Substitutions in a minibinder against a Halioxenophilus thioesterase domain

The site on the thioesterase domain-containing protein of Halioxenophilus aromaticivorans poses a mixed chemical problem. Nonpolar side chains lie among charged groups and exposed backbone, and a binder must cover the former without stranding polar atoms away from water. The candidate is an 87-residue minibinder of three helices. All structures and effects on binding are computed predictions, not measurements.

Target sequence: MVVGVVEDWFSEALNWSFQEMHLEHKLGVPTVSIECQFQSACRIGDTIDFSLTLAHLGNSSCTVHIVAQCQDRPVFDTKNILVLTELSAEALVSRPFPESYREKMKPYLEG

Starting binder, the first working design: SSYENLLNLLEKNKQNDLAFLSGAKEYMFDEDKELIEEKMEEIRKAFDEAYEEFEKADKKDSEVIFEAWFKANRKANKAMRELFFKQ

Co-folded model of the target and the binder:
């Protein structure tokens, strides 16, 4: 679910689908750390609205802050650290975000 | 090795997804916990299938291993979306 919000953001906001990353570039953005706070209950089937911002943007990593609300009531809050990673036969290697994508990411920075 | 690193990542992905749903089951949903448990089992099964593919694969065949990892995460994401996103 949180990964699904991140996937949609990459596709829609950055124009960089996970399928393109994986198949054409052998890259991924694995989550290396997750923090989650559950704030209130909802029901299965309720419409949940997600908002995404960046708490941090580094060279090869970022911290995605996702807030879920149900009818303007907060349901959960997460912070996920992602690392852009080259997935190769010999090693997993972090890679800097390409500048074009980094520029698209900057508007989401908090503060 | 890449095989071992992808295997560790697969396990971390599984644990993250199951831990999140366990928290959601406890704190986010007052009812329908059985449906959440069903989705947790779907996710567990998807990752277990990937472990089997990892065990059968030639460790140098990075495309097969990468595809197994990718497929498991996509199945897990689909199960998650069915709980949280409108159709």
């Amino acid at each position: 679910m949180v990964v699904g919000v991140v996937e949609d953001w990459f596709s829609e906001a950055l124009n960089w689908s996970f399928q393109e990353m994986h198949l054409e570039h052998k890259l991924g953005v694995p989550t290396v750390s997750i923090e989650c706070q559950f704030q209130s209950a909802c029901r299965i089937g309720d419409t949940i609205d997600f908002s995404l911002t960046l708490a941090h943007l580094g060279n090869s990593s970022c911290t995605v802050h996702i807030v879920a609300q149900c009818q303007d009531r907060p349901v959960f809050d997460t912070k996920n650290i992602l690392v852009l990673t080259e997935l190769s036969a010999e090693a997993l290697v972090s890679r800097p975000f390409p500048e074009s994508y980094r520029e698209k990411m900057k508007p989401y920075l908090e503060g | 090795s890449s095989y071992e690193n992808l295997l560790n990542l697969l396990e971390k992905n599984k644990q993250n997804d199951l831990a999140f749903l366990s928290g959601a089951k406890e704190y986010m949903f007052d009812e329908d916990k059985e449906l959440i448990e069903e989705k947790m089992e779907e996710i567990r099964k998807a990752f277990d299938e990937a472990y089997e593919e990892f065990e059968k694969a030639d460790k140098k065949d990075s495309e097969v291993i990468f595809e197994a990892w990718f497929k498991a995460n996509r199945k897990a994401n689909k199960a998650m979306r069915e709980l949280f996103f409108k159709q």

1. Binder Ser2 goes to Ala and Tyr27 to Phe, both in helix 1. Ser2 hydrogen-bonds to the target backbone from Ser88 to Glu90, and Tyr27 rests on target Phe38. In predicted binding, the pair is a step backward from the working design. Phe27 adds target Gln39 and Ser40, but Ala2 keeps only the hydrogen bond to Glu90, which may loosen the helix tip.

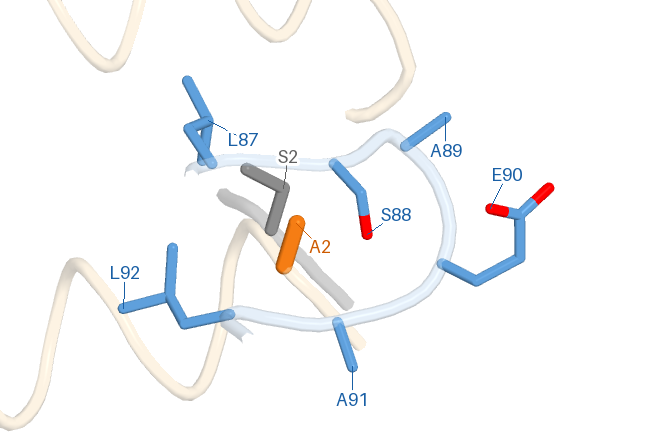
Ser2 to Ala beside target Ser88 to Ala91, with the old side chain gray, the new one orange and target residues blue. Dashes in these pictures mark polar contacts in a single prediction; a bond that most other predictions lack is treated as absent in the text.

2. In helix 1, Asn5 goes to Gln and Gly23 to Lys. Asn5 touches target Leu92, while Gly23 only grazes target Phe38. Predicted binding holds steady, and neither is kept. Gln5 hydrogen-bonds to the Leu92 backbone and Lys23 lies against Phe38, but these added contacts bring no net benefit.

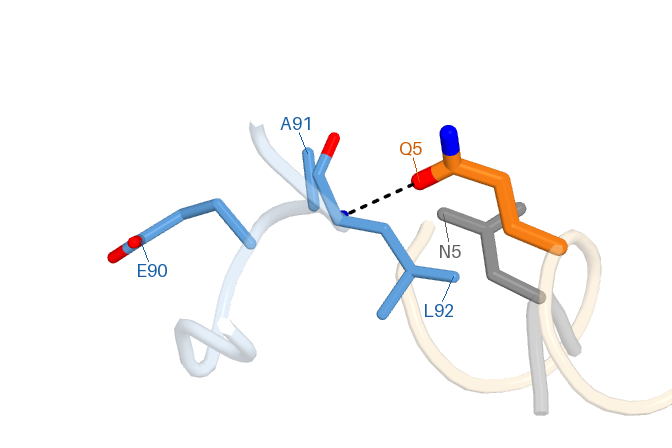
Asn5 to Gln beside target Glu90, Ala91 and Leu92.

3. Asn77 in helix 3, which hydrogen-bonds to target Glu7 and the Gly4 backbone, goes to Leu. The modelled interaction loses much strength against the working design. Leucine touches Gly4 but makes neither bond, probably leaving polar target groups poorly satisfied.

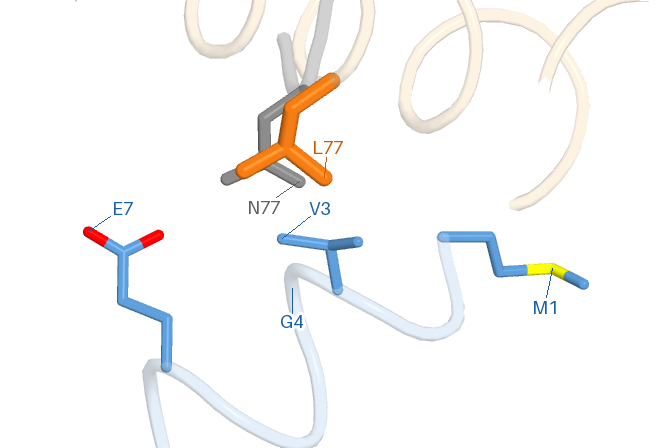
Asn77 to Leu beside target Gly4 and Glu7.

4. Phe29, in the loop after helix 1, goes to Leu. Its ring covers target Cys42, Arg43 and Ile44. With this substitution, the binder is expected to bind less tightly. Leu29 reaches only Arg43, suggesting that this target loop needs a broader side chain.

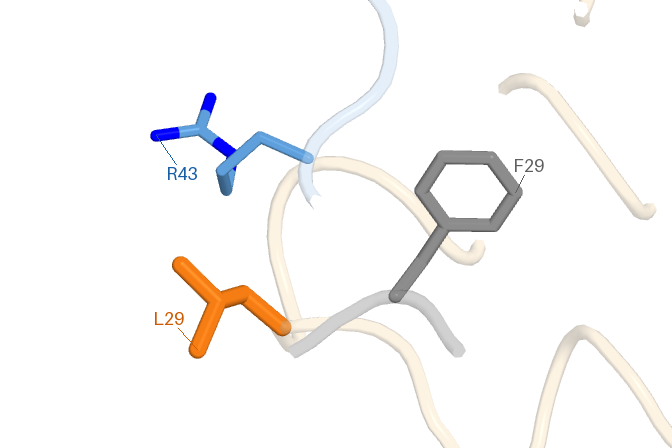
Phe29 to Leu beside target Arg43, with the old binder laid onto the new pose.

5. Binder Asn5, against target Leu92, goes to Gln alone. In terms of predicted binding, this is an improvement, and it enters the working design. The extra methylene apparently lets the amide reach the Leu92 backbone, so Lys23 probably cancels a gain in trial 2. Binder Met28 loses its backbone bond to target Cys42 here as in every earlier trial, so that loss does not distinguish the outcomes.

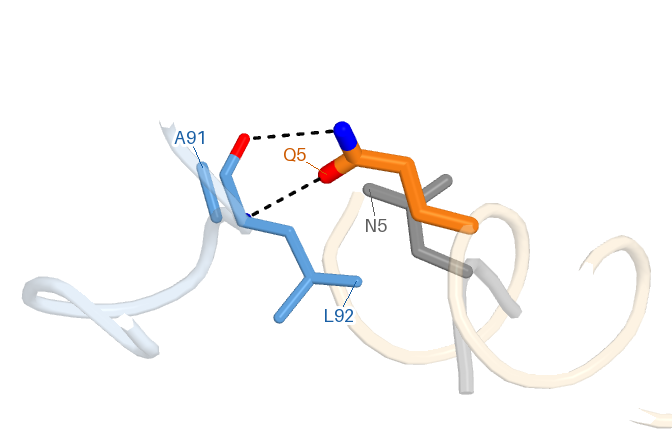
Asn5 to Gln beside target Ala91 and Leu92.

6. Phe20 in helix 1 goes to Ile, and Leu35 in helix 2 to Lys. Phe20 nestles among target Cys36, Phe38 and Phe76, while Leu35 meets target Ile44. Predicted binding deteriorates sharply. Ile20 leaves that cluster for target Ile34, and Lys35 brings a charge beside nonpolar Ile44. Either could spoil hydrophobic packing.

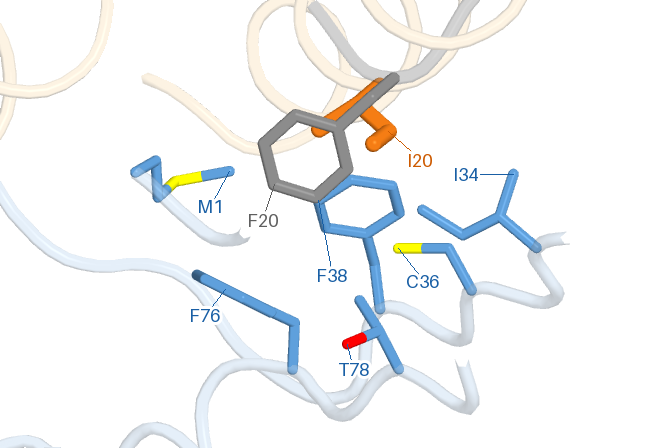
Phe20 to Ile among target Ile34, Cys36, Phe38 and Phe76.

7. Leu9 in helix 1 and Ser62 in helix 3 both go to Ile. They touch target Pro30 and Leu87, respectively. The computed interaction loses strength against the working design. Both contacts persist and Ile62 adds target Ala89, so local contacts do not explain the loss. Elsewhere, binder Tyr27 gives up a hydrogen bond to the target Phe38 backbone, which may contribute.

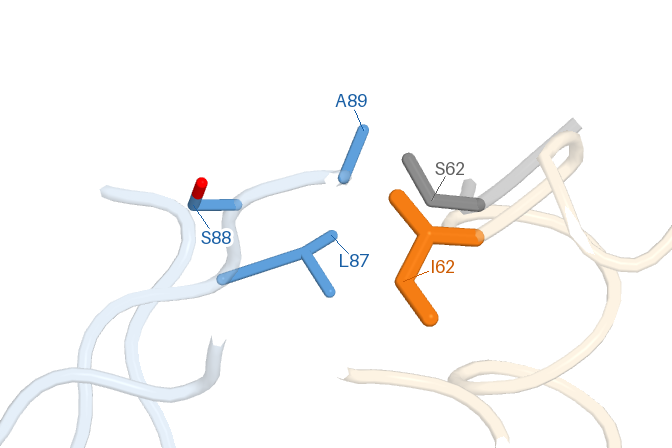
Ser62 to Ile beside target Leu87, Ser88 and Ala89.

8. Asn16 in helix 1 goes to Leu, and Phe85 in the binder's tail to Gln. Asn16 touches target Ile34, while Phe85 lies on target Val3, Gly4, Val5 and Phe50. The binder is expected to bind far more tightly, and both are carried forward. Leu16 spans target Thr31, Val32 and Ile34, and Gln85 keeps all the old contacts but Val3. Leucine plausibly suits this largely nonpolar patch better than an amide, although the trial does not separate the two substitutions.

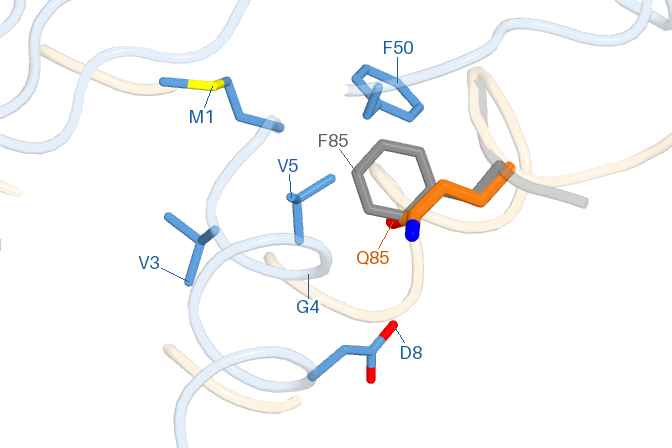
Phe85 to Gln beside target Val3, Gly4, Val5 and Phe50.

9. Binder Tyr27, which leans on target Phe38 and hydrogen-bonds to its backbone, goes to Phe alone. For predicted binding this is neither a gain nor a loss, and tyrosine stays. Wider contact, from target Phe38 to Ala41, may repay the lost bond. This points toward Ala2 as the liability in trial 1, though the background differs.

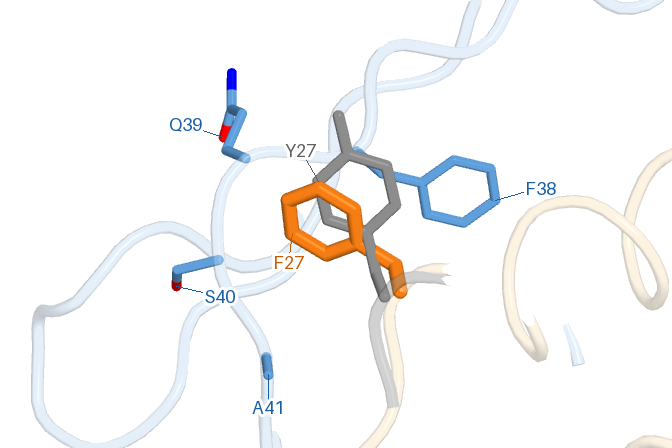
Tyr27 to Phe beside target Phe38 to Ala41.

10. Lys14 in helix 1 goes to Tyr, and Leu83 in helix 3 to Ile. Lys14 has no lasting target contact, while Leu83 touches target Ile44. Computed binding deteriorates greatly. Tyr14 finds no partner and Ile83 still meets Ile44, leaving the cause unclear. The β-branched isoleucine may disturb helix 3, where Asn77 loses its bond to target Gly4.

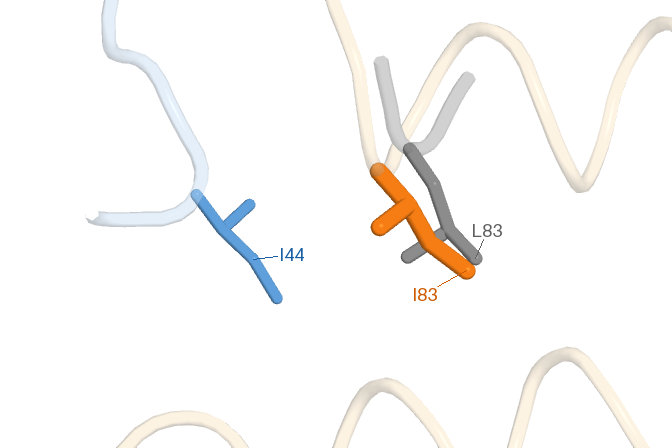
Leu83 to Ile beside target Ile44.

11. Phe70 in helix 3, set against target Phe18 and His22, goes to Tyr. The modelled interaction keeps the strength of the working design, which is left unchanged. Tyr70 retains only His22, suggesting that either ring serves and the hydroxyl adds little.

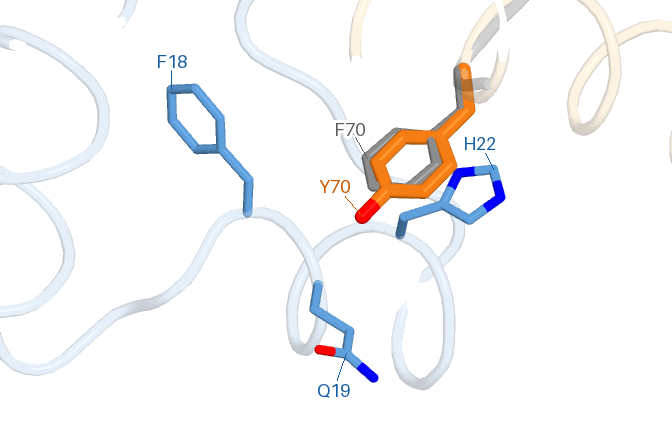
Phe70 to Tyr beside target Phe18, Gln19 and His22.

12. Ala76 in helix 3, which makes no consistent target contact, goes to Glu. The binder is expected to bind far less tightly. Glu76 also lacks a target partner, but binder Glu67 and Arg81 lose hydrogen bonds to target His22 and Gly4. The effect is probably indirect, with a larger, charged side chain unsettling the helix.

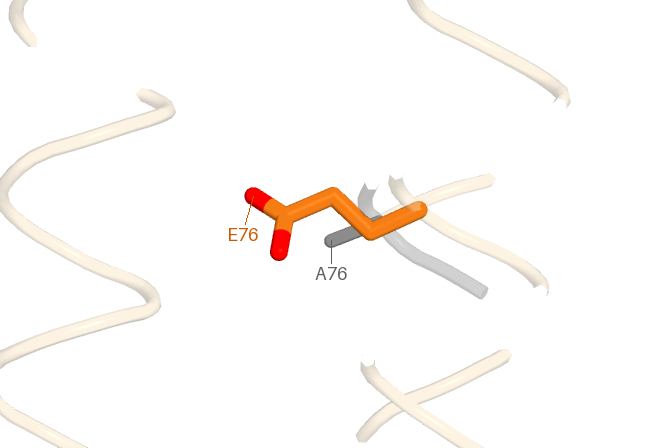
Ala76 to Glu, with no target residue close enough to be drawn.

13. Arg81 in helix 3 goes to Thr. The arginine forms salt bridges with target Glu7 and Asp8 and hydrogen-bonds to the Gly4 backbone. In terms of predicted binding, this is a step backward. Thr81 merely brushes target Met1 and Gly4, and presumably lacks both the reach and the charge to engage the acidic pair.

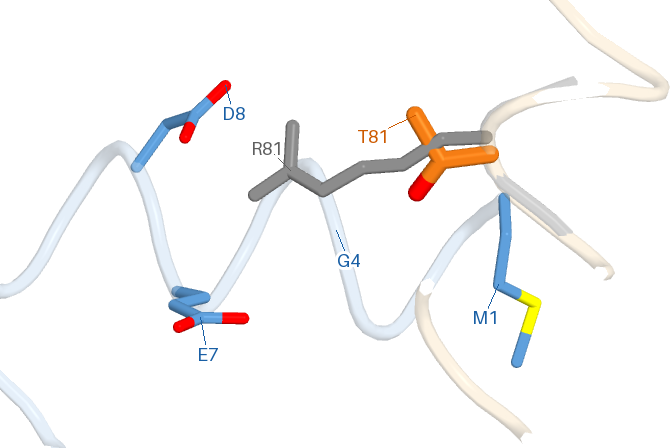
Arg81 to Thr beside target Gly4, Glu7 and Asp8.

14. Binder Leu16, lying across target Thr31, Val32 and Ile34, goes to Arg. Predicted binding deteriorates steeply. Arg16 keeps only Ile34, and binder Lys12 and Asn13 lose hydrogen bonds to the target backbone. Like the original asparagine, arginine seems too polar to cover this patch well.

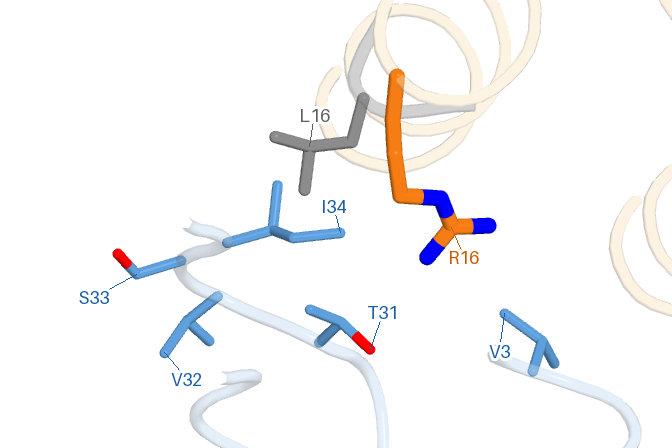
Leu16 to Arg beside target Thr31, Val32 and Ile34.

15. Binder Tyr27 and Leu35 both go to Phe. Tyr27 touches and hydrogen-bonds to target Phe38, while Leu35 meets target Ile44. The modelled interaction gains strength, and both enter the working design. Phe27 covers target Phe38 to Ser40, Phe35 stays on Ile44, and binder Leu83 gains a backbone bond to target Gly45. Since Phe27 alone is neutral in trial 9, the gain likely comes from the larger side chain at 35, by itself or together with Phe27.

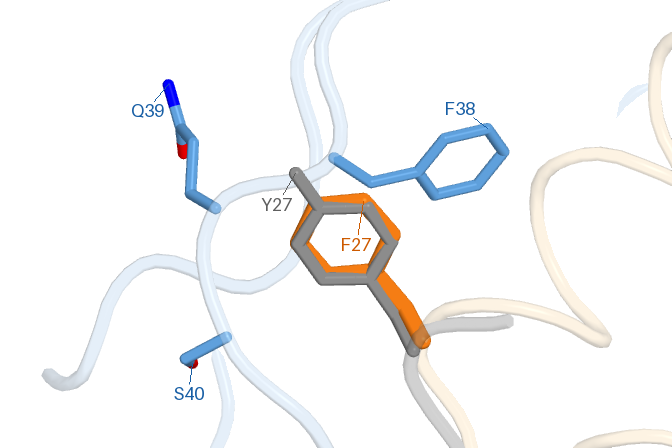
Tyr27 to Phe beside target Phe38, Gln39 and Ser40.

16. Lys12 in helix 1 goes to Tyr, and Glu67 in helix 3 to Phe. Lys12 touches target Val32 and hydrogen-bonds to its backbone, while Glu67 hydrogen-bonds to target His22. The binder is expected to bind much less tightly. Tyr12 preserves both contacts, but Phe67 only rests on His22, and binder Leu16 loses Val32. The missing polar bond or crowding by tyrosine could be responsible.

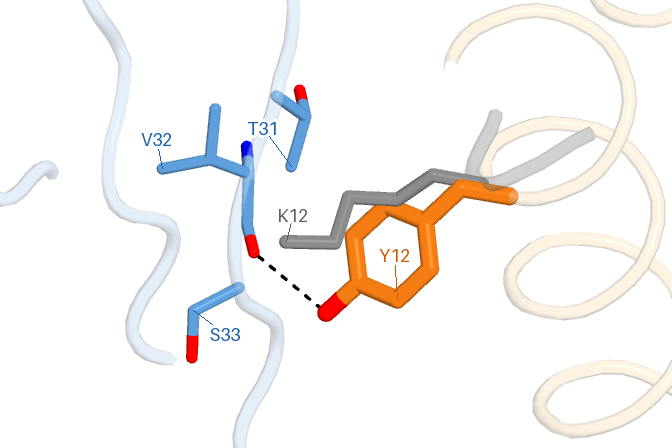
Lys12 to Tyr beside target Thr31, Val32 and Ser33.

The best design is that of trial 15, which carries Gln5, Leu16, Phe27, Phe35 and Gln85 and is predicted to bind far better than the start.

Final sequence: SSYEQLLNLLEKNKQLDLAFLSGAKEFMFDEDKEFIEEKMEEIRKAFDEAYEEFEKADKKDSEVIFEAWFKANRKANKAMRELFQKQ

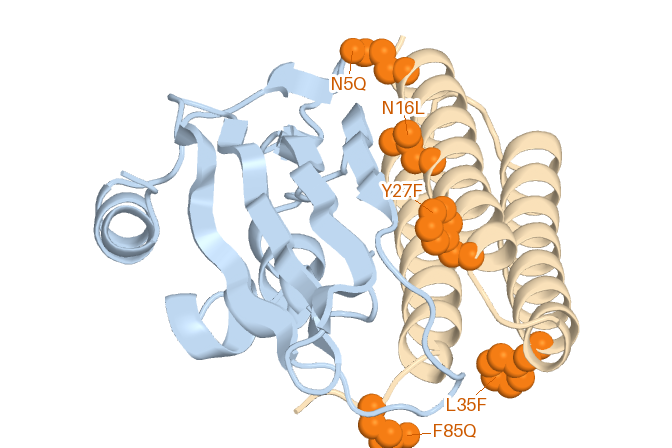
The final complex, with the target pale blue, the binder pale orange and side chains that differ from the start as orange spheres.

The predictions favor a nonpolar center: binder Leu16 on target Val32 and Ile34, Phe20 among target Cys36, Phe38 and Phe76, and Phe29 and Phe35 along the target loop from Ala41 to Ile44. The evidence for binder positions 20 and 35 comes from paired substitutions. Positions 27 and 70 accept either Phe or Tyr.

Around that center, they favor polar side chains long enough to reach their partners: binder Gln5 to the target Leu92 backbone, Asn77 to target Gly4 and Glu7, Arg81 to target Glu7 and Asp8, and possibly Glu67 to target His22. They disfavor charge on the nonpolar patches, smaller replacements for the central rings, nonpolar replacements for these polar anchors, and glutamate at binder position 76, even though it makes no steady contact with the target.